Side-chain choices in a nanobody against a mycobacterial DUF222 protein

The target was a DUF222 domain-containing protein from Mycobacterium, possibly a single domain of it: MSAISEHRTATGVDDDLELLGEQITALRELGQRDDEVSDEQIYDFSIRWGTALAGRLRRLAHYSALGLLDAADEVGFHTLRKELNEVSTLIDRFKLSRPRLATEVSPSRRHLRTA

The starting binder was a nanobody (VHH): QVQLVETGGGLVQPGGSLRLSCTASGFVLSKLDMRWVRQAPGKGLEWLSGIDQFFGTITYADSVKGRFTISRDNAKNTLYLQMNSLQPDDTAVYFCAAQVLGLDPPPSDLSGVDYWGQGTQVTVSS

Backbone model:
Amino acid sequence: MSAISEHRTATGVDDDLELLGEQITALRELGQRDDEVSDEQIYDFSIRWGTALAGRLRRLAHYSALGLLDAADEVGFHTLRKELNEVSTLIDRFKLSRPRLATEVSPSRRHLRTA
Amino acid sequence: QVQLVETGGGLVQPGGSLRLSCTASGFVLSKLDMRWVRQAPGKGLEWLSGIDQFFGTITYADSVKGRFTISRDNAKNTLYLQMNSLQPDDTAVYFCAAQVLGLDPPPSDLSGVDYWGQGTQVTVSS
Repeated sequence: MSAISEHRTATGVDDDLELLGEQITALRELGQRDDEVSDEQIYDFSIRWGTALAGRLRRLAHYSALGLLDAADEVGFHTLRKELNEVSTLIDRFKLSRPRLATEVSPSRRHLRTA
Repeated sequence: QVQLVETGGGLVQPGGSLRLSCTASGFVLSKLDMRWVRQAPGKGLEWLSGIDQFFGTITYADSVKGRFTISRDNAKNTLYLQMNSLQPDDTAVYFCAAQVLGLDPPPSDLSGVDYWGQGTQVTVSS
């Protein structure tokens, strides 16, 4: 019996990364419209966004913390986190749920952390 | 099995210092939203400090800013709280807390914490 046979297996990671990427793309498109976007459309998007974070993003974060993501999936997850940081202004503009991101972080010159 | 274990509590005189440790097993601690929280006798939970899971951004409650320092040693899978200038009203049980995904609202909102340690007692008394 392998030492990891009782651990949960990471499933649906590719689908989670793809769907979350699609939500980020949709957010960028929402931010680029010159024409009016109705409050109902923004609300509907905000529900899809919040559901994706609470379900899919949370699951990816949990798999990563448990060491269940392989190297390729860790790279995909890292890229996703970077993209979430890049759209943080749009997240705020539309009052969407967001991960706590480093949008307010001081410059990192002499920022040292004990290792 | 996933576990958080705090150590380093004890009795200290006012003005003294202590260093608390929180060792995780079954997690990669650096991948979680990690916080220190305390509960003084007869009081509710008070968030003290945290390190966010994405960029390592450190935050402090105003009540401990300048006296307490949070840090992390990823090789030992351990979170630390260095506490200086301790006063009697710092007497409490201190907990390590982990959240799988840190979201808004602020880290002081503990409703999203997924895992708690058992706590370690700190007593500041002359």

The site combined a helical surface of the target, including R58, H62, A65 and R81, with a loop from L96 to A102. The binder's CDR1 lay over target A65, CDR2 reached between R81 and the loop, and CDR3 ran from R58 along the loop's backbone. Numbering is sequential along each chain and follows no antibody scheme. All structures and outcomes came from computation, not experiment. Each variant was compared with the incumbent, the best design up to that point.

T57M+Y115N ranked worse than the start. Binder T57 in CDR2 had only grazed target A102, while Y115 in CDR3 had hydrogen-bonded to target H62. Asparagine may be too short for that bond, but there was no reliable model of the variant to check.

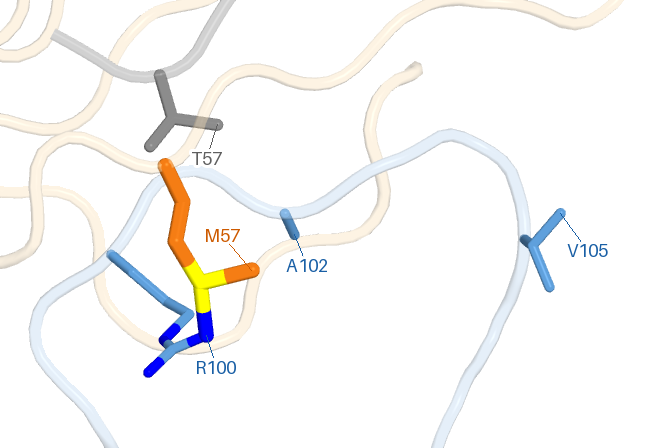
T57M near target R100, A102 and V105, with the old side chain gray, the new one orange and target residues blue. Here and below, any dashes link polar atoms that lie close in one sampled model; the text goes by what most predictions agree on, which may be fewer bonds.

Predicted affinity was lower for L32Y+G56D. Binder L32 in CDR1 had rested against target A65, and G56 in CDR2 had no lasting partner. The new complex was uncertain, so crowding by tyrosine and the loss of glycine's flexibility were only possible causes.

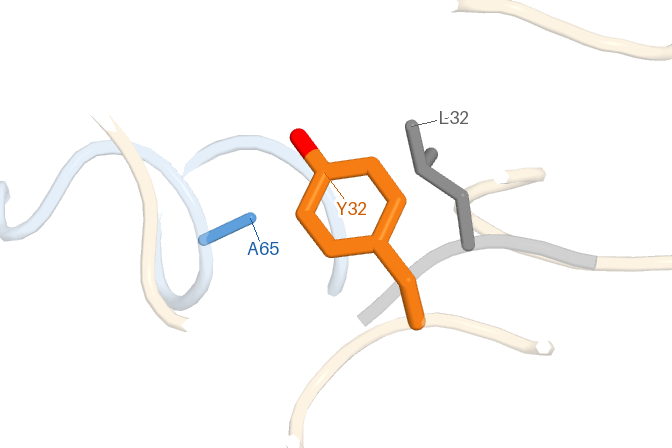
L32Y beside target A65.

G56E+L103T was disfavored by the calculation. Binder L103 in CDR3 had leaned on target P99, with its backbone bonded to target R100. No dependable structure emerged. The smaller, more polar threonine might cover proline poorly, though the charge added at binder position 56 could also have mattered.

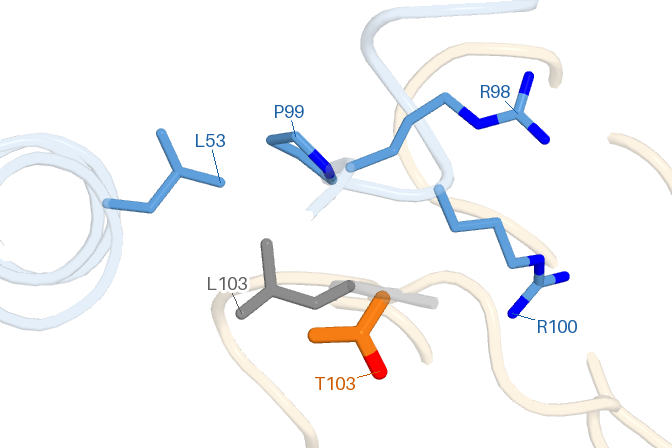
L103T among target L53, R98, P99 and R100.

F27V+F54W was predicted to bind more tightly and became the incumbent. In CDR1, V27 touched target A65 where phenylalanine had touched L66. In CDR2, W54 kept target R81 and L101 and exchanged P99 for F77. The broad indole plausibly suited this patch of nonpolar groups and arginine stem, although either substitution could have supplied the gain.

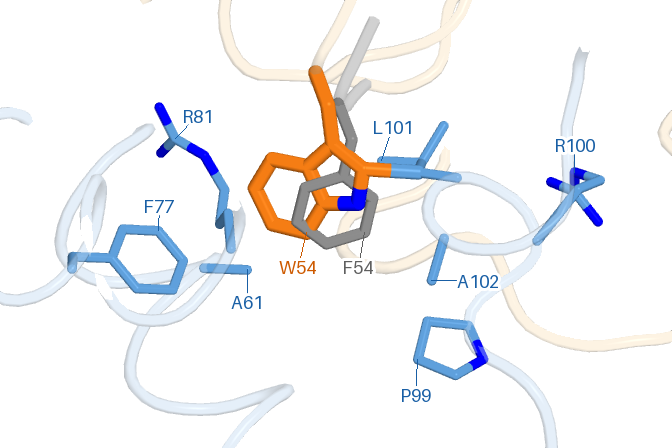
F54W with target F77, R81, P99 and L101.

K31R+W54F ranked worse than this new incumbent. In CDR1, arginine preserved lysine's hydrogen bond to target S64 and salt bridge to target E74. Binder F54 gained target L57, L84 and P99 but left target L101. The nanobody also shifted, breaking its D33 salt bridge with target R100, a loss that may have outweighed the new packing.

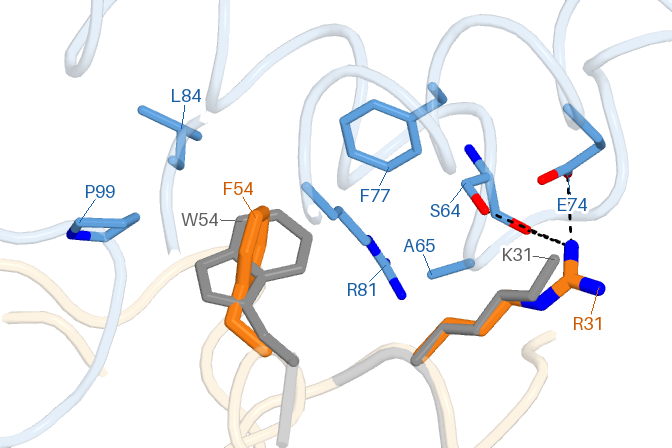
W54F+K31R near target S64, E74, F77 and R81, with the old binder superimposed on the new pose.

V28T+W54F was expected to reduce affinity. Binder T28 in CDR1 retained the backbone hydrogen bond with target A65 but lost valine's packing there. F54 traded target F77 and L101 for L57, L84 and P99. As the binder moved, its D52 gained a salt bridge to target R100 and its D104 lost one to target R98, leaving no single evident cause.

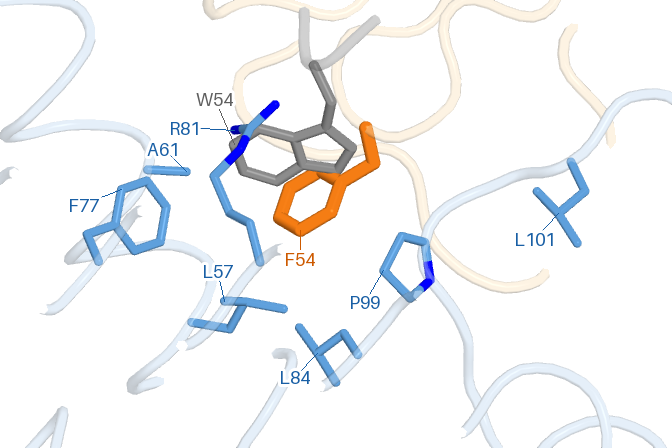
W54F among target L57, F77, R81, L84 and P99.

For D33Q+W54Y, predicted affinity was far lower. Neutral glutamine could not reproduce the salt bridge from binder D33 to target R100, and tyrosine brought a smaller ring and a hydroxyl to the position facing target F77. Both were plausible costs, but the variant could not be placed with confidence.

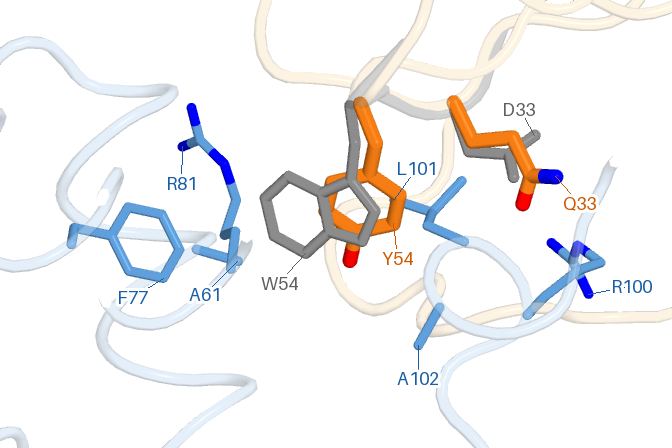
W54Y+D33Q overlaid on the earlier pose, near target F77, R81 and R100.

The calculation favored V100I+P105S, and both CDR3 substitutions were carried forward. Binder I100 met target R58, A61 and H62 as valine had, and S105 kept the backbone bond to target R100. The binder resettled: its Q99 bonded to target R100 and its L103 reached target L53 and A54, while the L103 backbone bond and D104 salt bridge disappeared. Isoleucine's extra carbon or serine's freer backbone may have improved the fit.

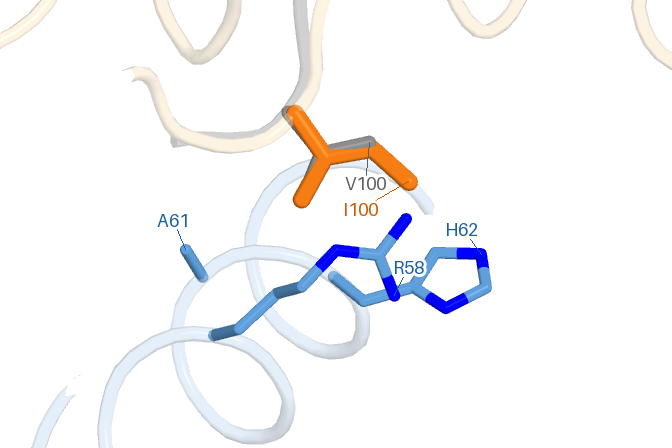
V100I against target R58, A61 and H62.

L103P+G112D ranked far worse. Binder L103 had covered target L53, A54 and P99, whereas G112, also in CDR3, made no persistent contact. Proline lacks leucine's reach and restricts the backbone, so it may have distorted CDR3, but no trustworthy complex was available to show this.

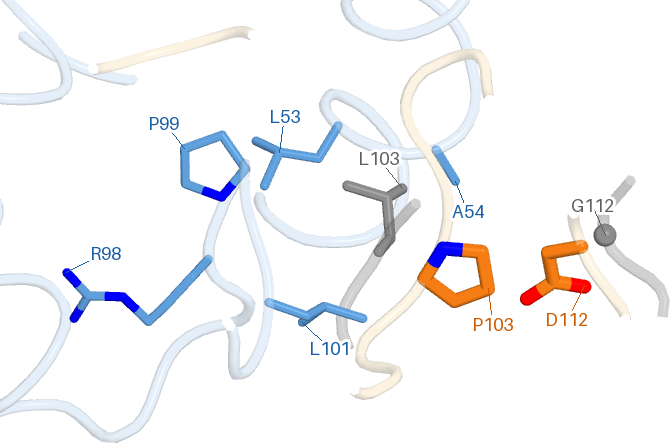
L103P+G112D with target L53, A54 and P99.

V27I+D104Y was predicted to bind more weakly. Binder I27 added contact with target L66. In CDR3, Y104 kept the backbone pairing with target R98 but lost aspartate's further hydrogen bonds to target S97 and the R98 backbone. The binder shifted, and its L103 left target A54. A short polar side chain probably suited this loop edge better than a ring.

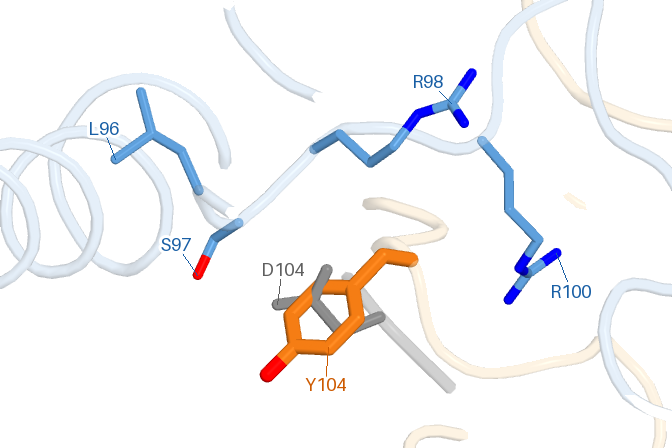
D104Y beside target L96, S97, R98 and R100.

V27K+S105R was strongly disfavored by the calculation. Binder V27 had touched target A65, and the S105 backbone had bonded to target R100. The new geometry was unresolved, but positive charges beside a nonpolar alanine and an arginine seemed a poor chemical match.

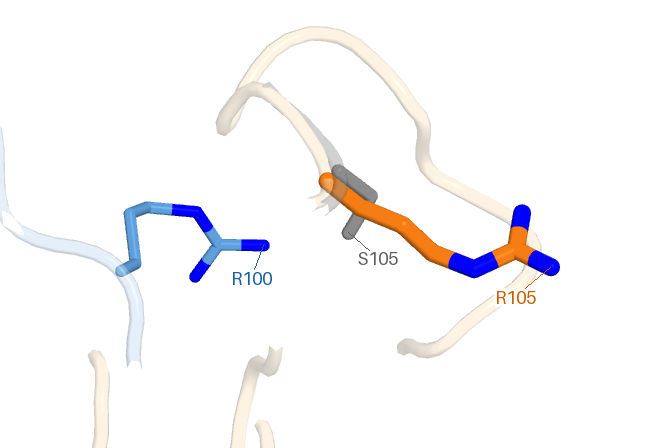
S105R overlaid on the earlier pose, beside target R100.

Q99Y+L103E was expected to reduce affinity greatly. A bulky ring replaced the binder glutamine that bonded to target R100, and a carboxylate replaced the leucine over target L53, A54 and P99. Burying charge on such a nonpolar patch is usually costly, though without a reliable model this explanation remained an inference.

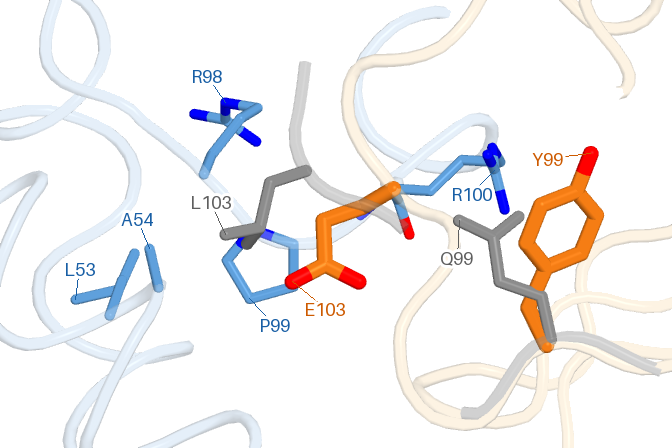
L103E+Q99Y overlaid on the earlier pose, near target L53, A54, P99 and R100.

With W54R+I100D, predicted affinity was much lower. In the incumbent, W54 lay against target R81, L84, P99 and L101, and I100 against target R58, A61 and H62. The variant had no well-defined placement. Making both hydrophobic residues charged presumably sacrificed their packing, whatever attraction aspartate had for target R58.

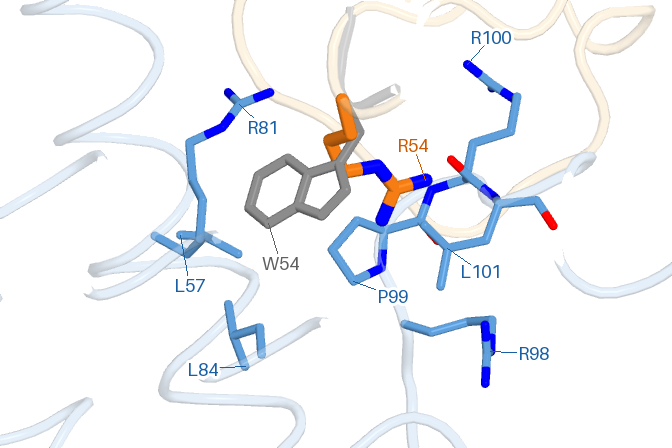
W54R overlaid on the earlier pose, among target L57, R81, L84 and P99.

D104N+S108M was expected to enhance affinity and became the incumbent. Binder N104 made the same contacts with target S97 and R98 as aspartate, suggesting that they needed no charge. Neither serine nor methionine at CDR3 position 108 engaged the target steadily. Target R100 gained a bond to the binder's P106 backbone and lost the one to binder Q99. These contacts did not clearly explain the gain.

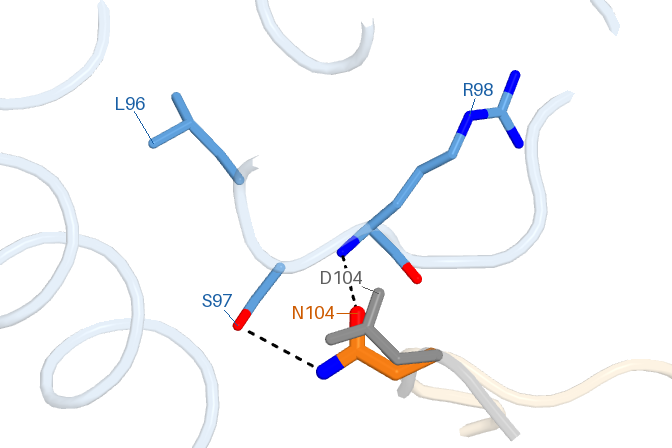
D104N beside target L96, S97 and R98.

L103D+D114R ranked far worse than that design. Aspartate removed the leucine covering target L53, A54 and P99, while arginine reversed the CDR3 charge that had paired with target R58. Lost packing and repulsion were both likely, although the modelled complex was too uncertain to tell.

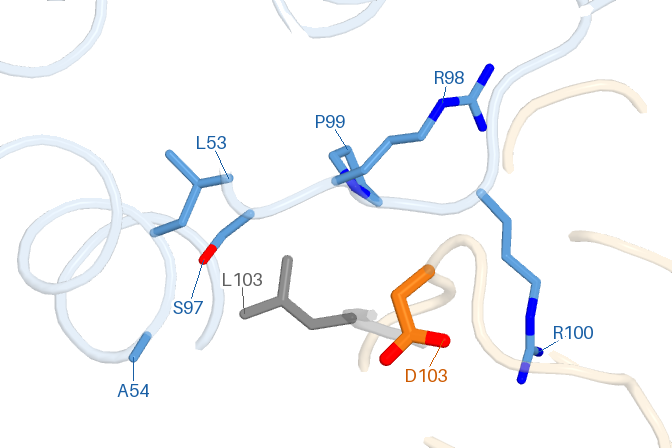
L103D overlaid on the earlier pose, near target L53, A54 and P99.

V28S+W54F was predicted to bind much more weakly. Binder S28 held the backbone bond with target A65 without valine's packing. F54 retained target L57, R81, L84 and P99 but gave up F77 and L101. Both smaller side chains thus covered less of the target, which probably contributed.

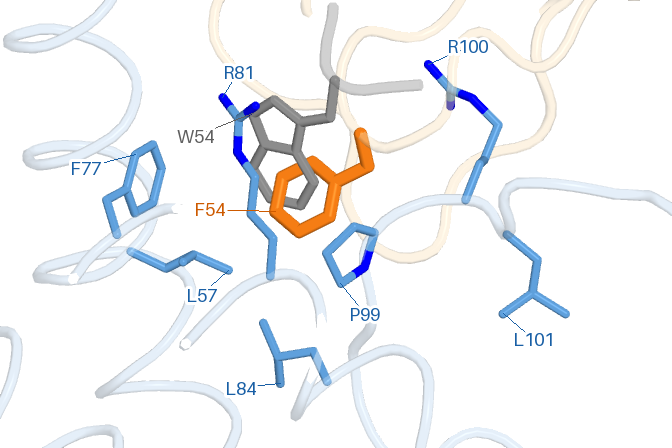
W54F with target L57, F77, R81, L84, P99 and L101.

The calculation disfavored L103I+S105R. Binder I103 kept target L53 but lost A54 and P99, hinting that shape mattered as well as hydrophobicity. Binder R105 merely brushed the target loop, where serine had hydrogen-bonded to R100 through both backbone and side chain. The neighboring bond from binder P106 also vanished.

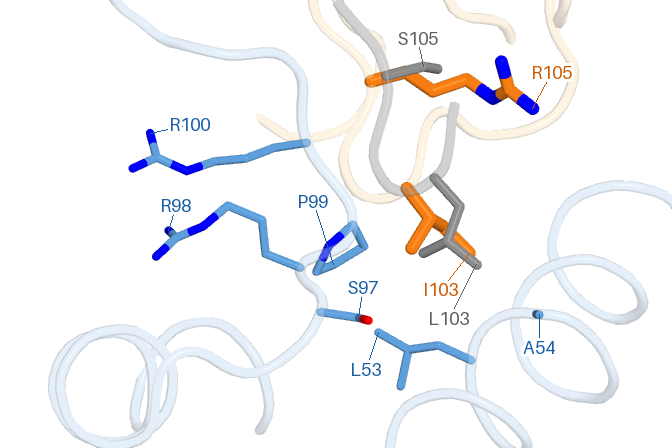
L103I+S105R near target L53, A54, P99 and R100.

Predicted affinity was far lower for L32I+I100Q. Binder I32 still touched target A65. Binder Q100 gained a hydrogen bond to target H62 but withdrew from R58 and A61, and binder W54 lost target L57. The polar bond apparently could not make up for the lost packing.

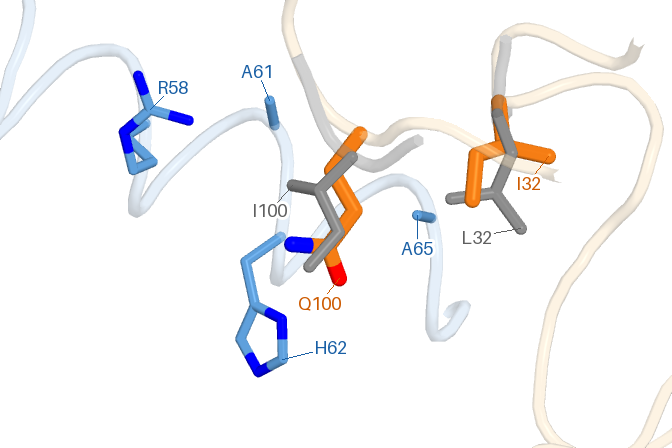
I100Q+L32I with target R58, A61, H62 and A65.

The best design overall carried F27V+F54W+V100I+D104N+P105S+S108M and ranked far better than the start, with a confidently modelled interface: QVQLVETGGGLVQPGGSLRLSCTASGVVLSKLDMRWVRQAPGKGLEWLSGIDQWFGTITYADSVKGRFTISRDNAKNTLYLQMNSLQPDDTAVYFCAAQILGLNSPPMDLSGVDYWGQGTQVTVSS

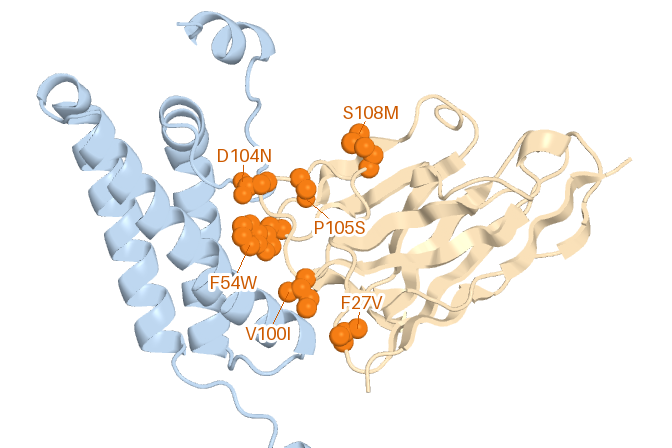
The whole final complex, with the target pale blue, the binder pale orange and side chains that differ from the start as orange spheres.

Because substitutions came in pairs, preferences at single positions were inferences. The predictions favored an interface carried by hydrophobic binder residues: tryptophan at 54 for the patch around target F77 and R81, isoleucine at 100 over target R58, A61 and H62, and leucine at 103 across target L53, A54 and P99. Aliphatic CDR1 residues at 27, 28 and 32 surrounded target A65.

Along the target loop, the predictions favored backbone pairing supported by small polar side chains, as in binder N104 and S105. The best design also kept salt bridges from binder K31, D33 and D114 to target E74, R100 and R58, respectively. On the binder, the predictions argued against charge at 54, 100 or 103, smaller rings at 54, polar residues at 28 or 100, bulky residues at 104 or 105, and removing the acids that faced the target's arginines.